# An antibody Fv against a DUF3349 protein from Brevibacillus

The surface covered by the binder was a largely helical patch on a DUF3349 domain-containing protein from Brevibacillus. It presented two phenylalanines, a proline and several aliphatic side chains, interspersed with polar and acidic groups.

Target sequence: MSEKHASSLKSTYILLDKAFPNGIDERHYFSLLKVLYEHLSDRNLAEVISKVSGKAESIVLNDIYKVAANIVTCEEVPTVIEMLNFCGFSKWIEEE

Starting Fv, heavy and light variable domains: VH: EVQLVESGGGLVQPGGSLRLSCAASGYTFSSYSIHWVRQAPGKGLEWIGGINAKLGKTIFSPKFKGRFTISADTSKNTAYLQMNSLRAEDTAVYYCARVNSDEGFAYWGQGTLVTVSS VL: DIQMTQSPSSLSASVGDRVTITCRASSSIDSQFLHWYQQKPGKAPKLLIYSATKLASGVPSRFSGSRSGTDFTLTISSLQPEDFATYYCQQAYTGLTFGQGTKVEIK

Computed backbone of the complex, before any changes:
């Protein structure tokens, strides 16, 4: 699973703006990548997170590969899921 | 030390309204979401919805969206369940519970009984 | 939202018996989003097992949880008189949904 339609990026930005209105903090960063990795292509995930976090897209893509390879610890996945659920996660999954 | 106390239950006629309170103590109120769960007599647990005060957001089970609303007053460390257009099938014990993200509902109140009867 | 189908609805067993209760998720969920609760008559539910396999504080080791595919299982290895209760599973991935409950009665 690696490709999503462009329309899902709009809804993804809306979801992230609601859940992380002040940007993506370091505590939740890798766990958020792990959650969204299950639903977005690497390219789309890197693009979205780059725009929201301000990190270069190449840096984000590298971080995605670390998550996919289980090189980094993602201990905040349940917290991130709870945050996203308050912000429309269930509907967002249906639209992916 | 974490304590949740529901109040505001009682007898109400069909079509009426009632507001329940969940007073929370022993932790930083805005750091955890508060949820409402009900249990009709002899029946199972039914999730209603919750509030995350830090995000300023509510979530609802689809069944309850529209008739019930959830709010919080962070200055009083209290969450509220506003129930409108009550029906006999809304008769239940209403619990509030705090979510610990990886542990589910680790803390529960003792419940408050709502009886909807003519 | 993910639905949980719990079975059996009730059971009777003797002290010392091994008891097994199953919850089936309507779609696959990670173990970290499945929790079990014990509820005794007239009391609020009490967290028993979280993240499918982890015992909550103060819960005796005769309780255990496991997963096989979309089936999650609660096991009481040697039933005690104080284990008379109703047990609920609950998923926390999308929304929050409870199983219908299993009433355990001691013969």

Binder residues are marked HC (heavy chain) or LC (light chain), and unmarked residues belong to the target. Numbering is sequential along each chain and follows no antibody scheme. All structures and binding changes came from a model's predictions of each interface, and none was measured.

In the starting design, HC CDR-H2 gathered around F86, while CDR-H1 and CDR-H3 met E82. The LC loops covered P78, I81, N85 and F89, and reached across to H39. A script chose the mutations, applying each set to the best design so far.

## HC I59Y + LC F33D

HC I59, in CDR-H2, lay against N85 and F86, and LC F33, in CDR-L1, covered P78 and I81. The predicted effect of the two mutations was to reduce binding sharply from that of the starting design.

The model could not place this mutant reliably, so its contacts were unknown. Aspartate is a poor partner for a nonpolar patch, and tyrosine may have crowded F86, but either could have been responsible.

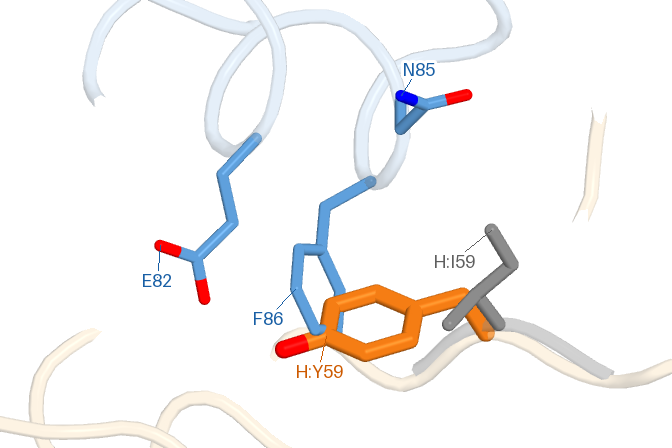
HC I59Y overlaid on the earlier design's pose near E82, N85 and F86, with the old side chain gray, the new one orange and target residues blue. The close-ups each come from a single predicted structure, whose polar contacts are dashed; the discussion ignores those that don't recur across predictions.

## HC S33D + LC Y93N

HC S33, in CDR-H1, hydrogen-bonded to E82 and touched F86. LC Y93, in CDR-L3, hydrogen-bonded to H39, rested on I81 and F89, and bonded to N85 through its backbone. With both replaced, the modelled complex seemed far more loosely bound.

No dependable pose emerged. Aspartate would bring a negative charge up to E82, while asparagine would lack the reach and surface of the tyrosine ring.

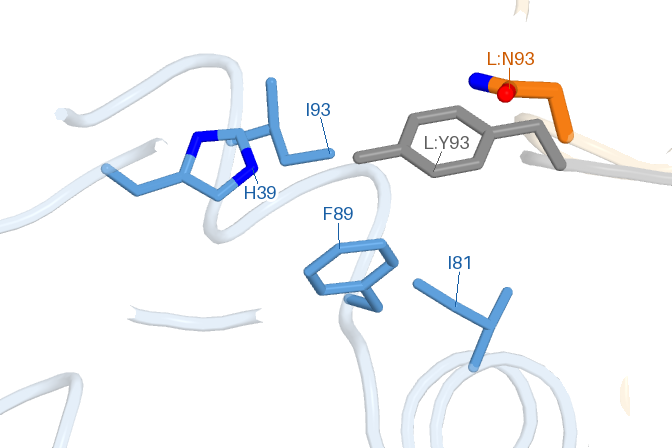
LC Y93N overlaid on the earlier design's pose, with H39, I81, F89 and I93.

## HC S33L + HC L55D

This mutant changed HC S33, beside E82 and F86, together with HC L55, a CDR-H2 residue touching A19 and M83. With the pair in place, predicted binding was much weaker than for the starting design.

Its position on the target was uncertain. Leucine cannot supply the serine's hydrogen bond, and aspartate would put a charge against nonpolar side chains, so both plausibly mismatched their surroundings.

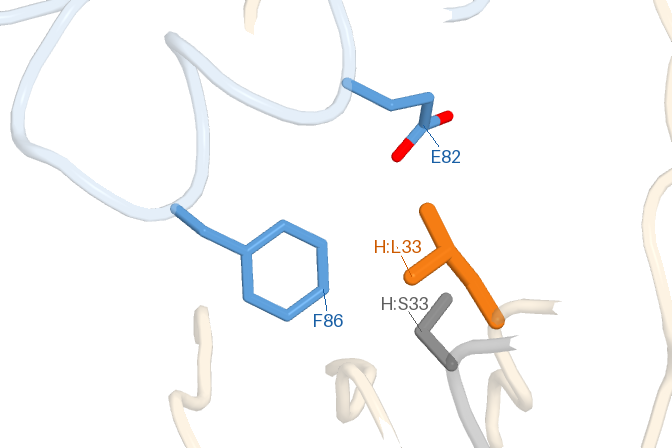
HC S33L with the target's E82 and F86.

## HC G50P + LC F33A

HC G50, in CDR-H2, only grazed F86, whereas LC F33 sat on P78 and I81. These mutations were predicted to reduce binding greatly.

The model again settled on no trustworthy arrangement. Alanine would leave the nonpolar patch largely uncovered, and proline in place of glycine could distort the backbone leading into the loop.

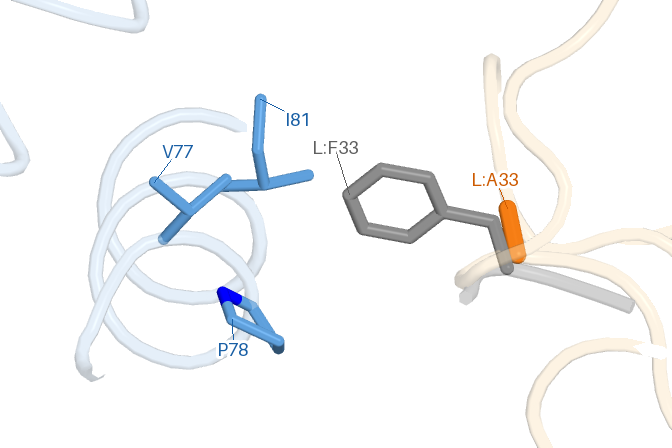
LC F33A overlaid on the earlier design's pose, beside V77, P78 and I81.

## HC S33D + HC N52D

HC S33 bonded to E82, and both it and HC N52, in CDR-H2, touched F86. With aspartates at both positions, the computed complex seemed much more loosely bound.

There was no reliable structure to inspect. Added carboxylates so close to E82 would probably repel it, and would be costly to shield from water against F86.

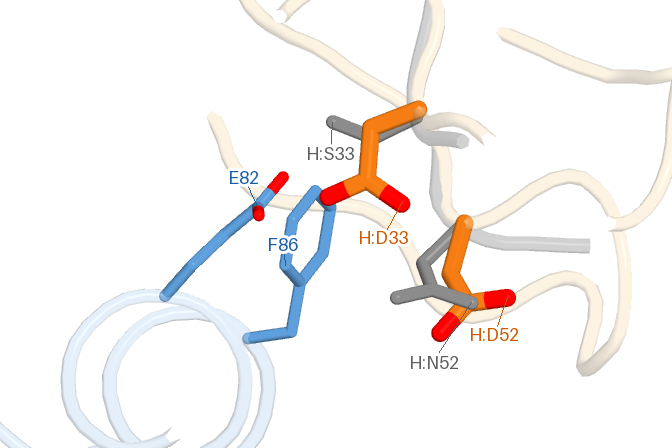
HC S33D + HC N52D overlaid on the earlier design's pose, near E82 and F86.

## HC S33R + LC F33L

Here HC S33 was changed at its site by E82 and F86, and LC F33 at its site on P78 and I81. With these mutations in place, expected binding was far weaker than for the starting design, which remained the best design so far.

The pose was unresolved. Arginine complements glutamate in charge, but it may have been too large for a space occupied by serine. Leucine may also have fitted less well than the flat ring it replaced.

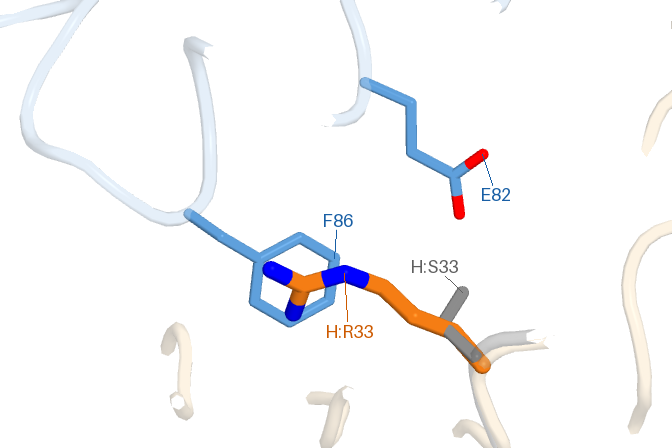
HC S33R overlaid on the earlier design's pose, with E82 and F86.

## HC E103L

HC E103, in CDR-H3, made no consistent contact with the target. The predicted effect of leucine here was to improve binding, and this mutant became the best design so far.

HC L103 packed against E82. Even an acidic side chain has methylene groups that leucine can cover, and removing a nearby negative charge probably helped too.

Contacts shifted elsewhere as well. HC L55 reached F86, LC F33 reached V77, and LC D1 gained a backbone hydrogen bond with E94. Packing was lost between HC S101 and T79, HC D102 and P78, and LC T94 and F89.

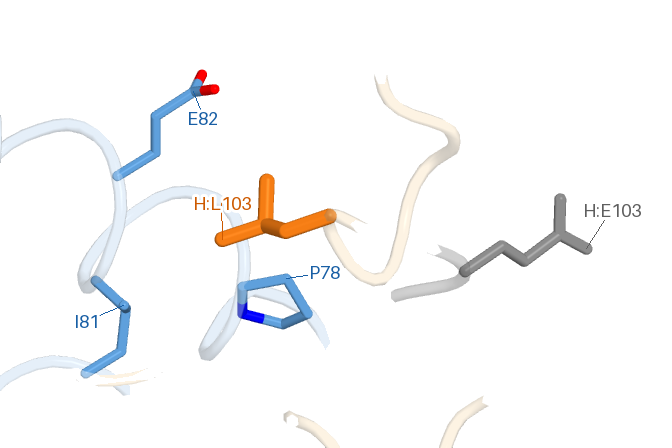
HC E103L with P78, I81 and E82, the old binder overlaid on the new pose.

## HC T58G + LC Y93F

HC T58, in CDR-H2, just brushed F86. LC Y93 hydrogen-bonded to H39 and leaned on H39, I81 and F89. With these two mutations, the predicted complex seemed far more loosely bound than the best design so far.

LC F93 kept I81 and the backbone bond to N85 but lost H39 and F89, and HC G58 remained marginal. The missing tyrosine hydroxyl offered a likely explanation, although glycine could also have loosened CDR-H2.

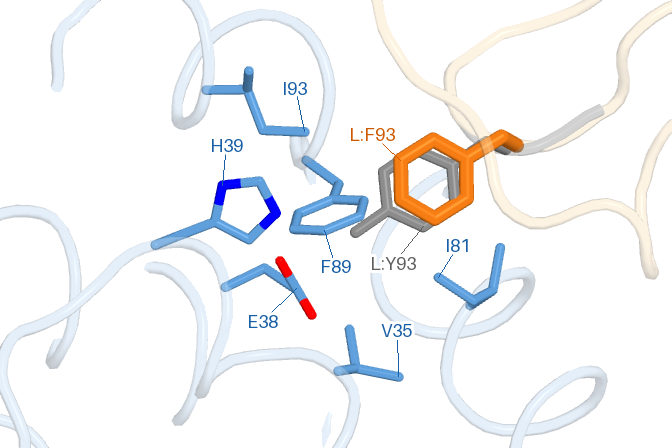
LC Y93F among V35, E38, H39, I81, F89 and I93.

## LC T94V + LC G95L

In CDR-L3, LC T94 touched and hydrogen-bonded to S90, and LC G95 made a backbone hydrogen bond to N85. With both mutations in place, predicted binding was stronger than for the best design so far, and they were carried forward.

LC V94 packed on F89, S90 and I93. LC L95 preserved the bond to N85 and added contact with S90. Valine is nearly threonine's shape, with a methyl in place of the hydroxyl, which suits a nonpolar neighborhood.

The extra packing apparently outweighed the loss of hydrogen bonds from LC T94 to S90 and from LC D1 to S90 and E94, along with LC Y93's packing on H39. Neither mutation was tested alone.

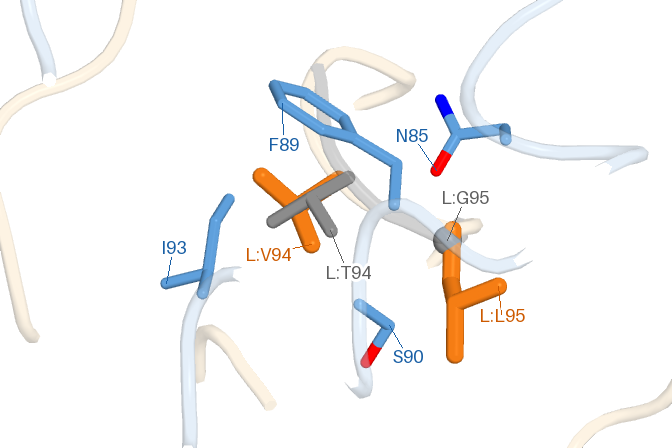
LC T94V + LC G95L with N85, F89, S90 and I93.

## LC Q32F + LC V94L

LC Q32, in CDR-L1, touched P78, and LC V94 lay against F89, S90 and I93. Enlarging both was predicted to reduce binding substantially.

Each new side chain kept its predecessor's partners. HC L103 gained P78 and LC Y93 gained F89, while HC N52 lost a hydrogen bond it had by then formed with E82. These modest shifts did not readily explain so large a drop.

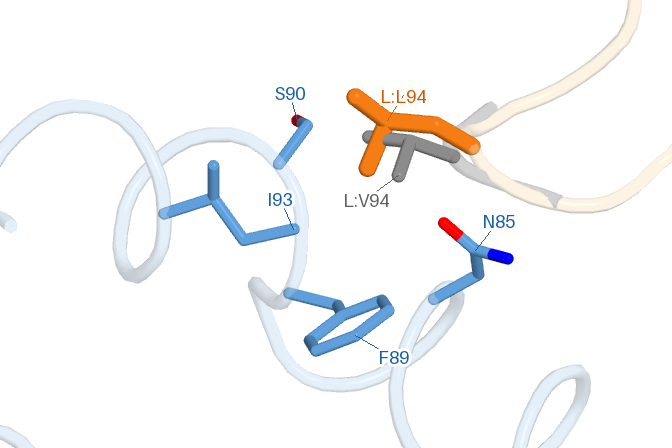
LC V94L beside N85, F89, S90 and I93.

## HC I59S

HC I59 rested on F86 in the best design so far. With serine there, the modelled complex seemed more loosely bound, and isoleucine stayed.

HC S59 still touched F86, and LC L95 picked up packing on N85. A small polar side chain probably covered the ring less effectively, a reminder that a contact can persist while its quality declines.

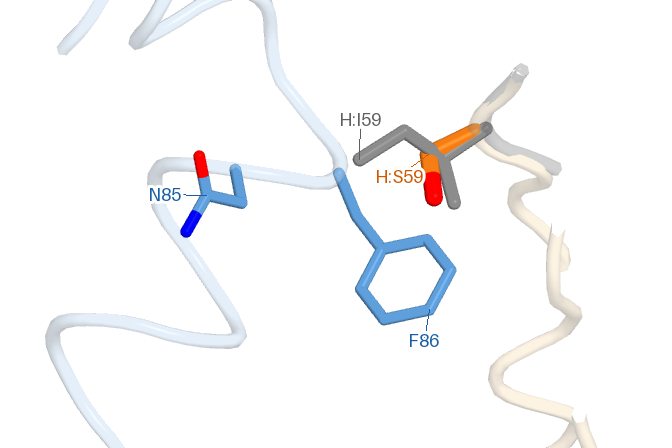
HC I59S next to N85 and F86.

## LC Q32F

This mutant changed only LC Q32, the neighbor of P78. With phenylalanine in place, computed binding was much weaker than for the best design so far.

LC F32 still touched P78 without finding new partners, and HC N52 again lost its bond to E82. The contacts left the cause unclear. LC Q32F was, however, sufficient for a large predicted loss, so the earlier pair said little about LC V94L.

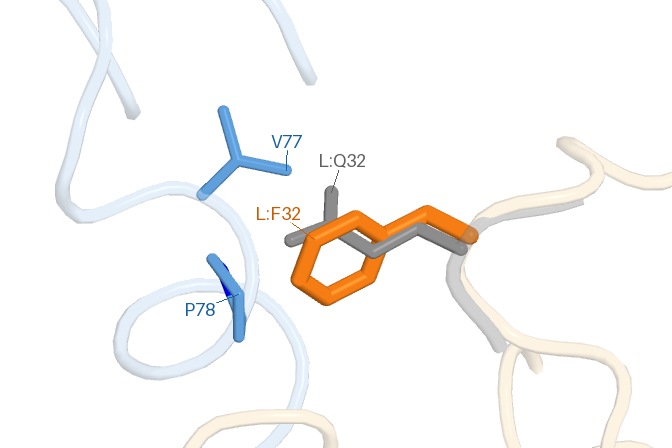
LC Q32F with the target's V77 and P78.

## LC F33P + LC Y93F

LC F33 covered V77, P78 and I81, while LC Y93 touched I81 and hydrogen-bonded to H39 and, through its backbone, N85. The expected effect of changing both was a steep reduction in binding.

LC P33 retained only I81, and LC F93 kept I81 and N85 but could not make the bond to H39. Elsewhere, HC L103 gained P78 and HC L55 lost M83. Reduced nonpolar coverage and the missing hydroxyl could each have contributed.

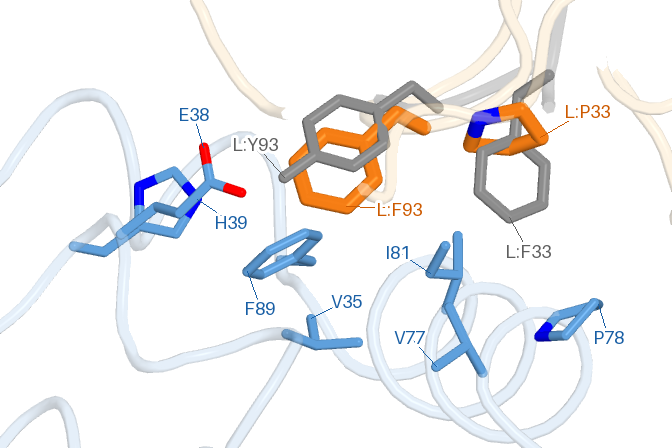
LC Y93F + LC F33P with V35, E38, H39, V77, P78, I81 and F89.

## HC N52S + HC F105L

HC N52 hydrogen-bonded to E82 and packed on F86, whereas HC F105, in CDR-H3, had no lasting target contact. With these mutations, the predicted complex seemed more tightly bound, making this the best design so far.

HC S52 kept F86 but gave up the bond to E82, so losing that bond was unlikely to be the whole explanation for LC Q32F. HC L105 stayed clear of the target, and HC L103 gained P78. The smaller side chains may have let the loops settle better, but the contacts did not show which mutation mattered.

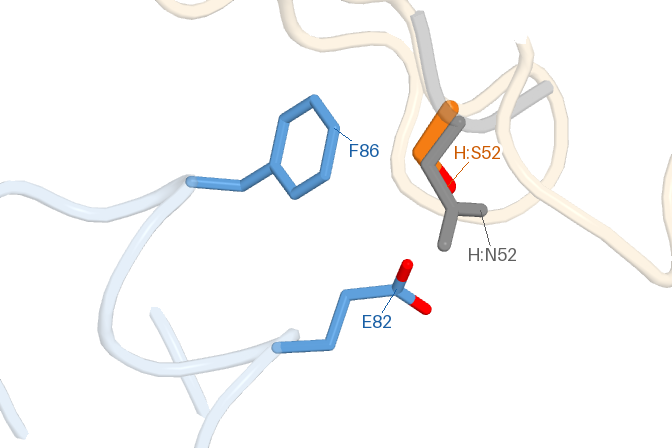
HC N52S beside E82 and F86.

## LC Y93V

LC Y93 still linked H39, I81 and N85. With valine in its place, predicted binding was far weaker than for the best design so far.

Only the backbone bond to N85 survived, and neighboring LC V94 lost F89. This single mutation isolated the tyrosine side chain's importance, probably because it was long enough to lie on I81 while presenting a hydroxyl to H39.

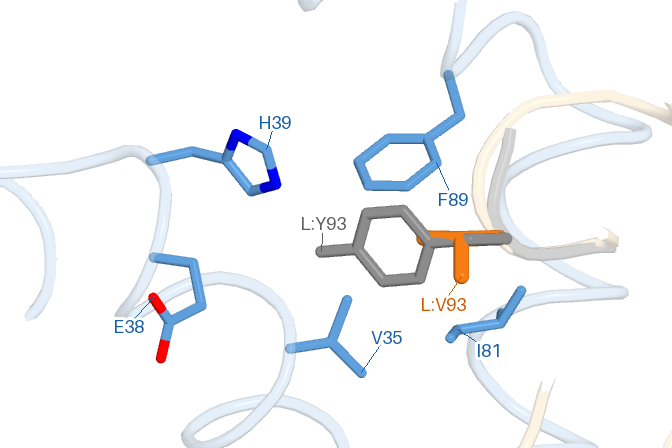
LC Y93V among V35, E38, H39, I81 and F89.

## LC F33Y + LC Y93H

Both residues touched I81, with LC F33 also covering V77 and P78, and LC Y93 bonding to H39 and N85. Exchanging them for other aromatics was predicted to reduce binding markedly.

LC Y33 lost P78, and LC H93 retained only the backbone bond to N85, although HC L103 gained I81. Histidine can hydrogen-bond but was probably too short to stand in for tyrosine. The effect of LC F33Y could not be separated out.

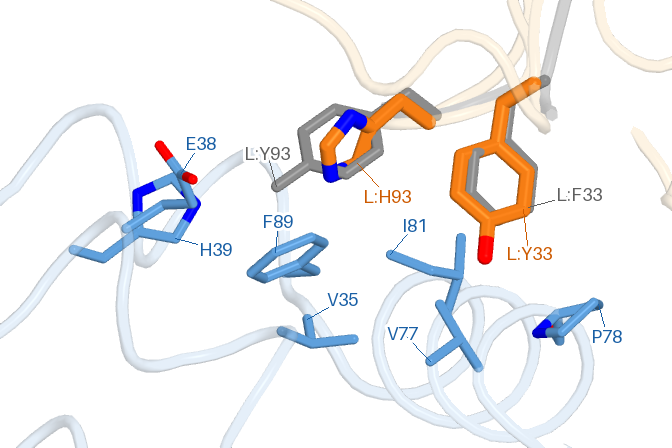
LC Y93H + LC F33Y with V35, E38, H39, V77, P78, I81 and F89.

## HC L103F + LC V94T

HC L103 lay on P78 and E82, and LC V94 on F89, S90 and I93. With phenylalanine at the first position and the original threonine at the second, the computed complex seemed much more loosely bound.

HC F103 kept its partners and added T79, while LC T94 lost I93. That loss fitted a preference for valine, though the bulkier HC ring may also have strained the fit despite its added contact.

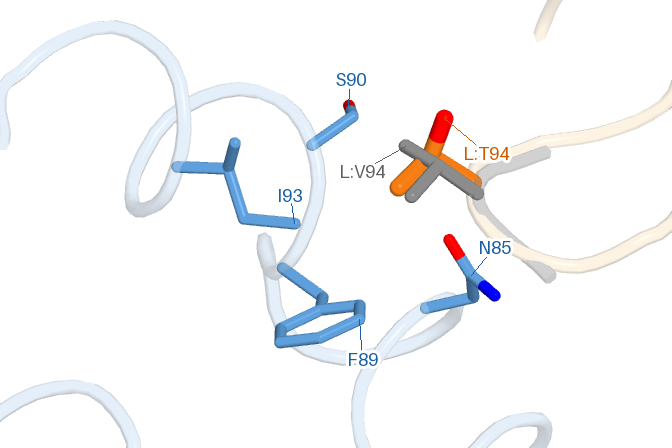
LC V94T with N85, F89, S90 and I93.

## HC G50N + HC L103G

HC G50 was at the fringe of F86, and HC L103 covered P78 and E82. With these mutations in place, expected binding was far weaker than for the best design so far.

The model gave no credible placement. Glycine would remove the leucine's packing and make CDR-H3 more flexible, and asparagine might not fit where there had been no side chain.

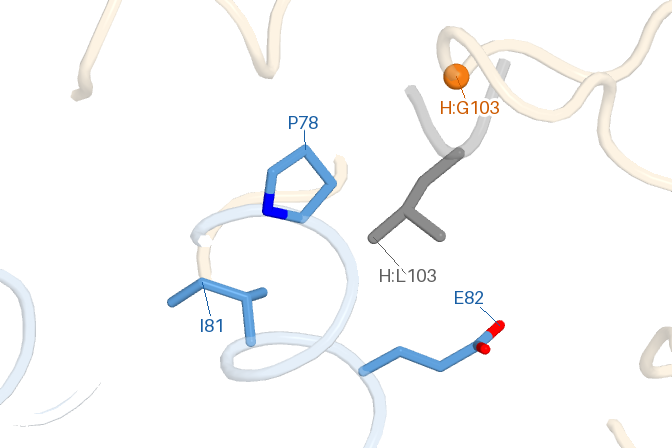
HC L103G overlaid on the earlier design's pose, near P78, I81 and E82.

## The best design and what this target wants

The best design overall carried HC N52S + HC E103L + HC F105L + LC T94V + LC G95L. Its interface was modelled with confidence, and its predicted binding was far stronger than at the start.

Final Fv sequence: VH: EVQLVESGGGLVQPGGSLRLSCAASGYTFSSYSIHWVRQAPGKGLEWIGGISAKLGKTIFSPKFKGRFTISADTSKNTAYLQMNSLRAEDTAVYYCARVNSDLGLAYWGQGTLVTVSS VL: DIQMTQSPSSLSASVGDRVTITCRASSSIDSQFLHWYQQKPGKAPKLLIYSATKLASGVPSRFSGSRSGTDFTLTISSLQPEDFATYYCQQAYVLLTFGQGTKVEIK

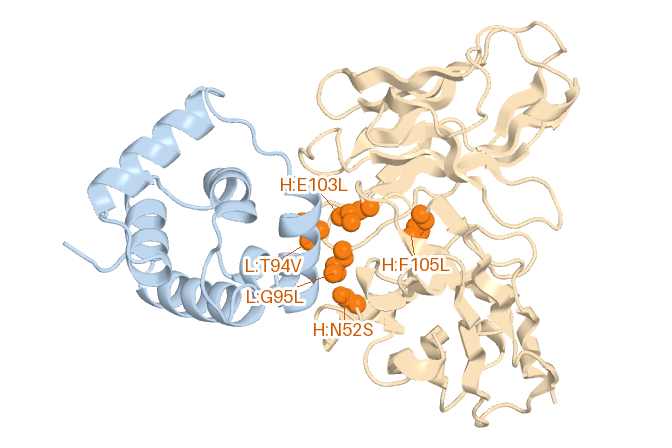
The whole final complex, with the target pale blue, the binder pale orange and side chains that differ from the start as orange spheres.

The predictions favored nonpolar side chains of suitable size along the helical surface. Leucine at HC 103 covered P78 and E82, and phenylalanine at LC 33 covered V77, P78 and I81. F86 was surrounded by HC S33, HC S52, HC L55, HC K57 and HC I59, with isoleucine preferred to serine at HC 59. LC V94 and LC L95 were favored as a pair around F89, S90 and I93.

The favored polar contacts were LC Y93 to H39, HC S33 to E82, and the CDR-L3 backbone to N85. Tyrosine at LC 93 had the most direct support. The cases for HC S33, LC F33 and HC G50 were less certain, since each was only changed alongside another residue.

The predictions argued against acidic side chains near E82 or on the nonpolar patches, shortening LC Y93, and placing phenylalanine at LC 32. Greater bulk was no guarantee of a better predicted fit. The final model also left LC D1 close to the like-charged E94, a possible liability that no mutant tested.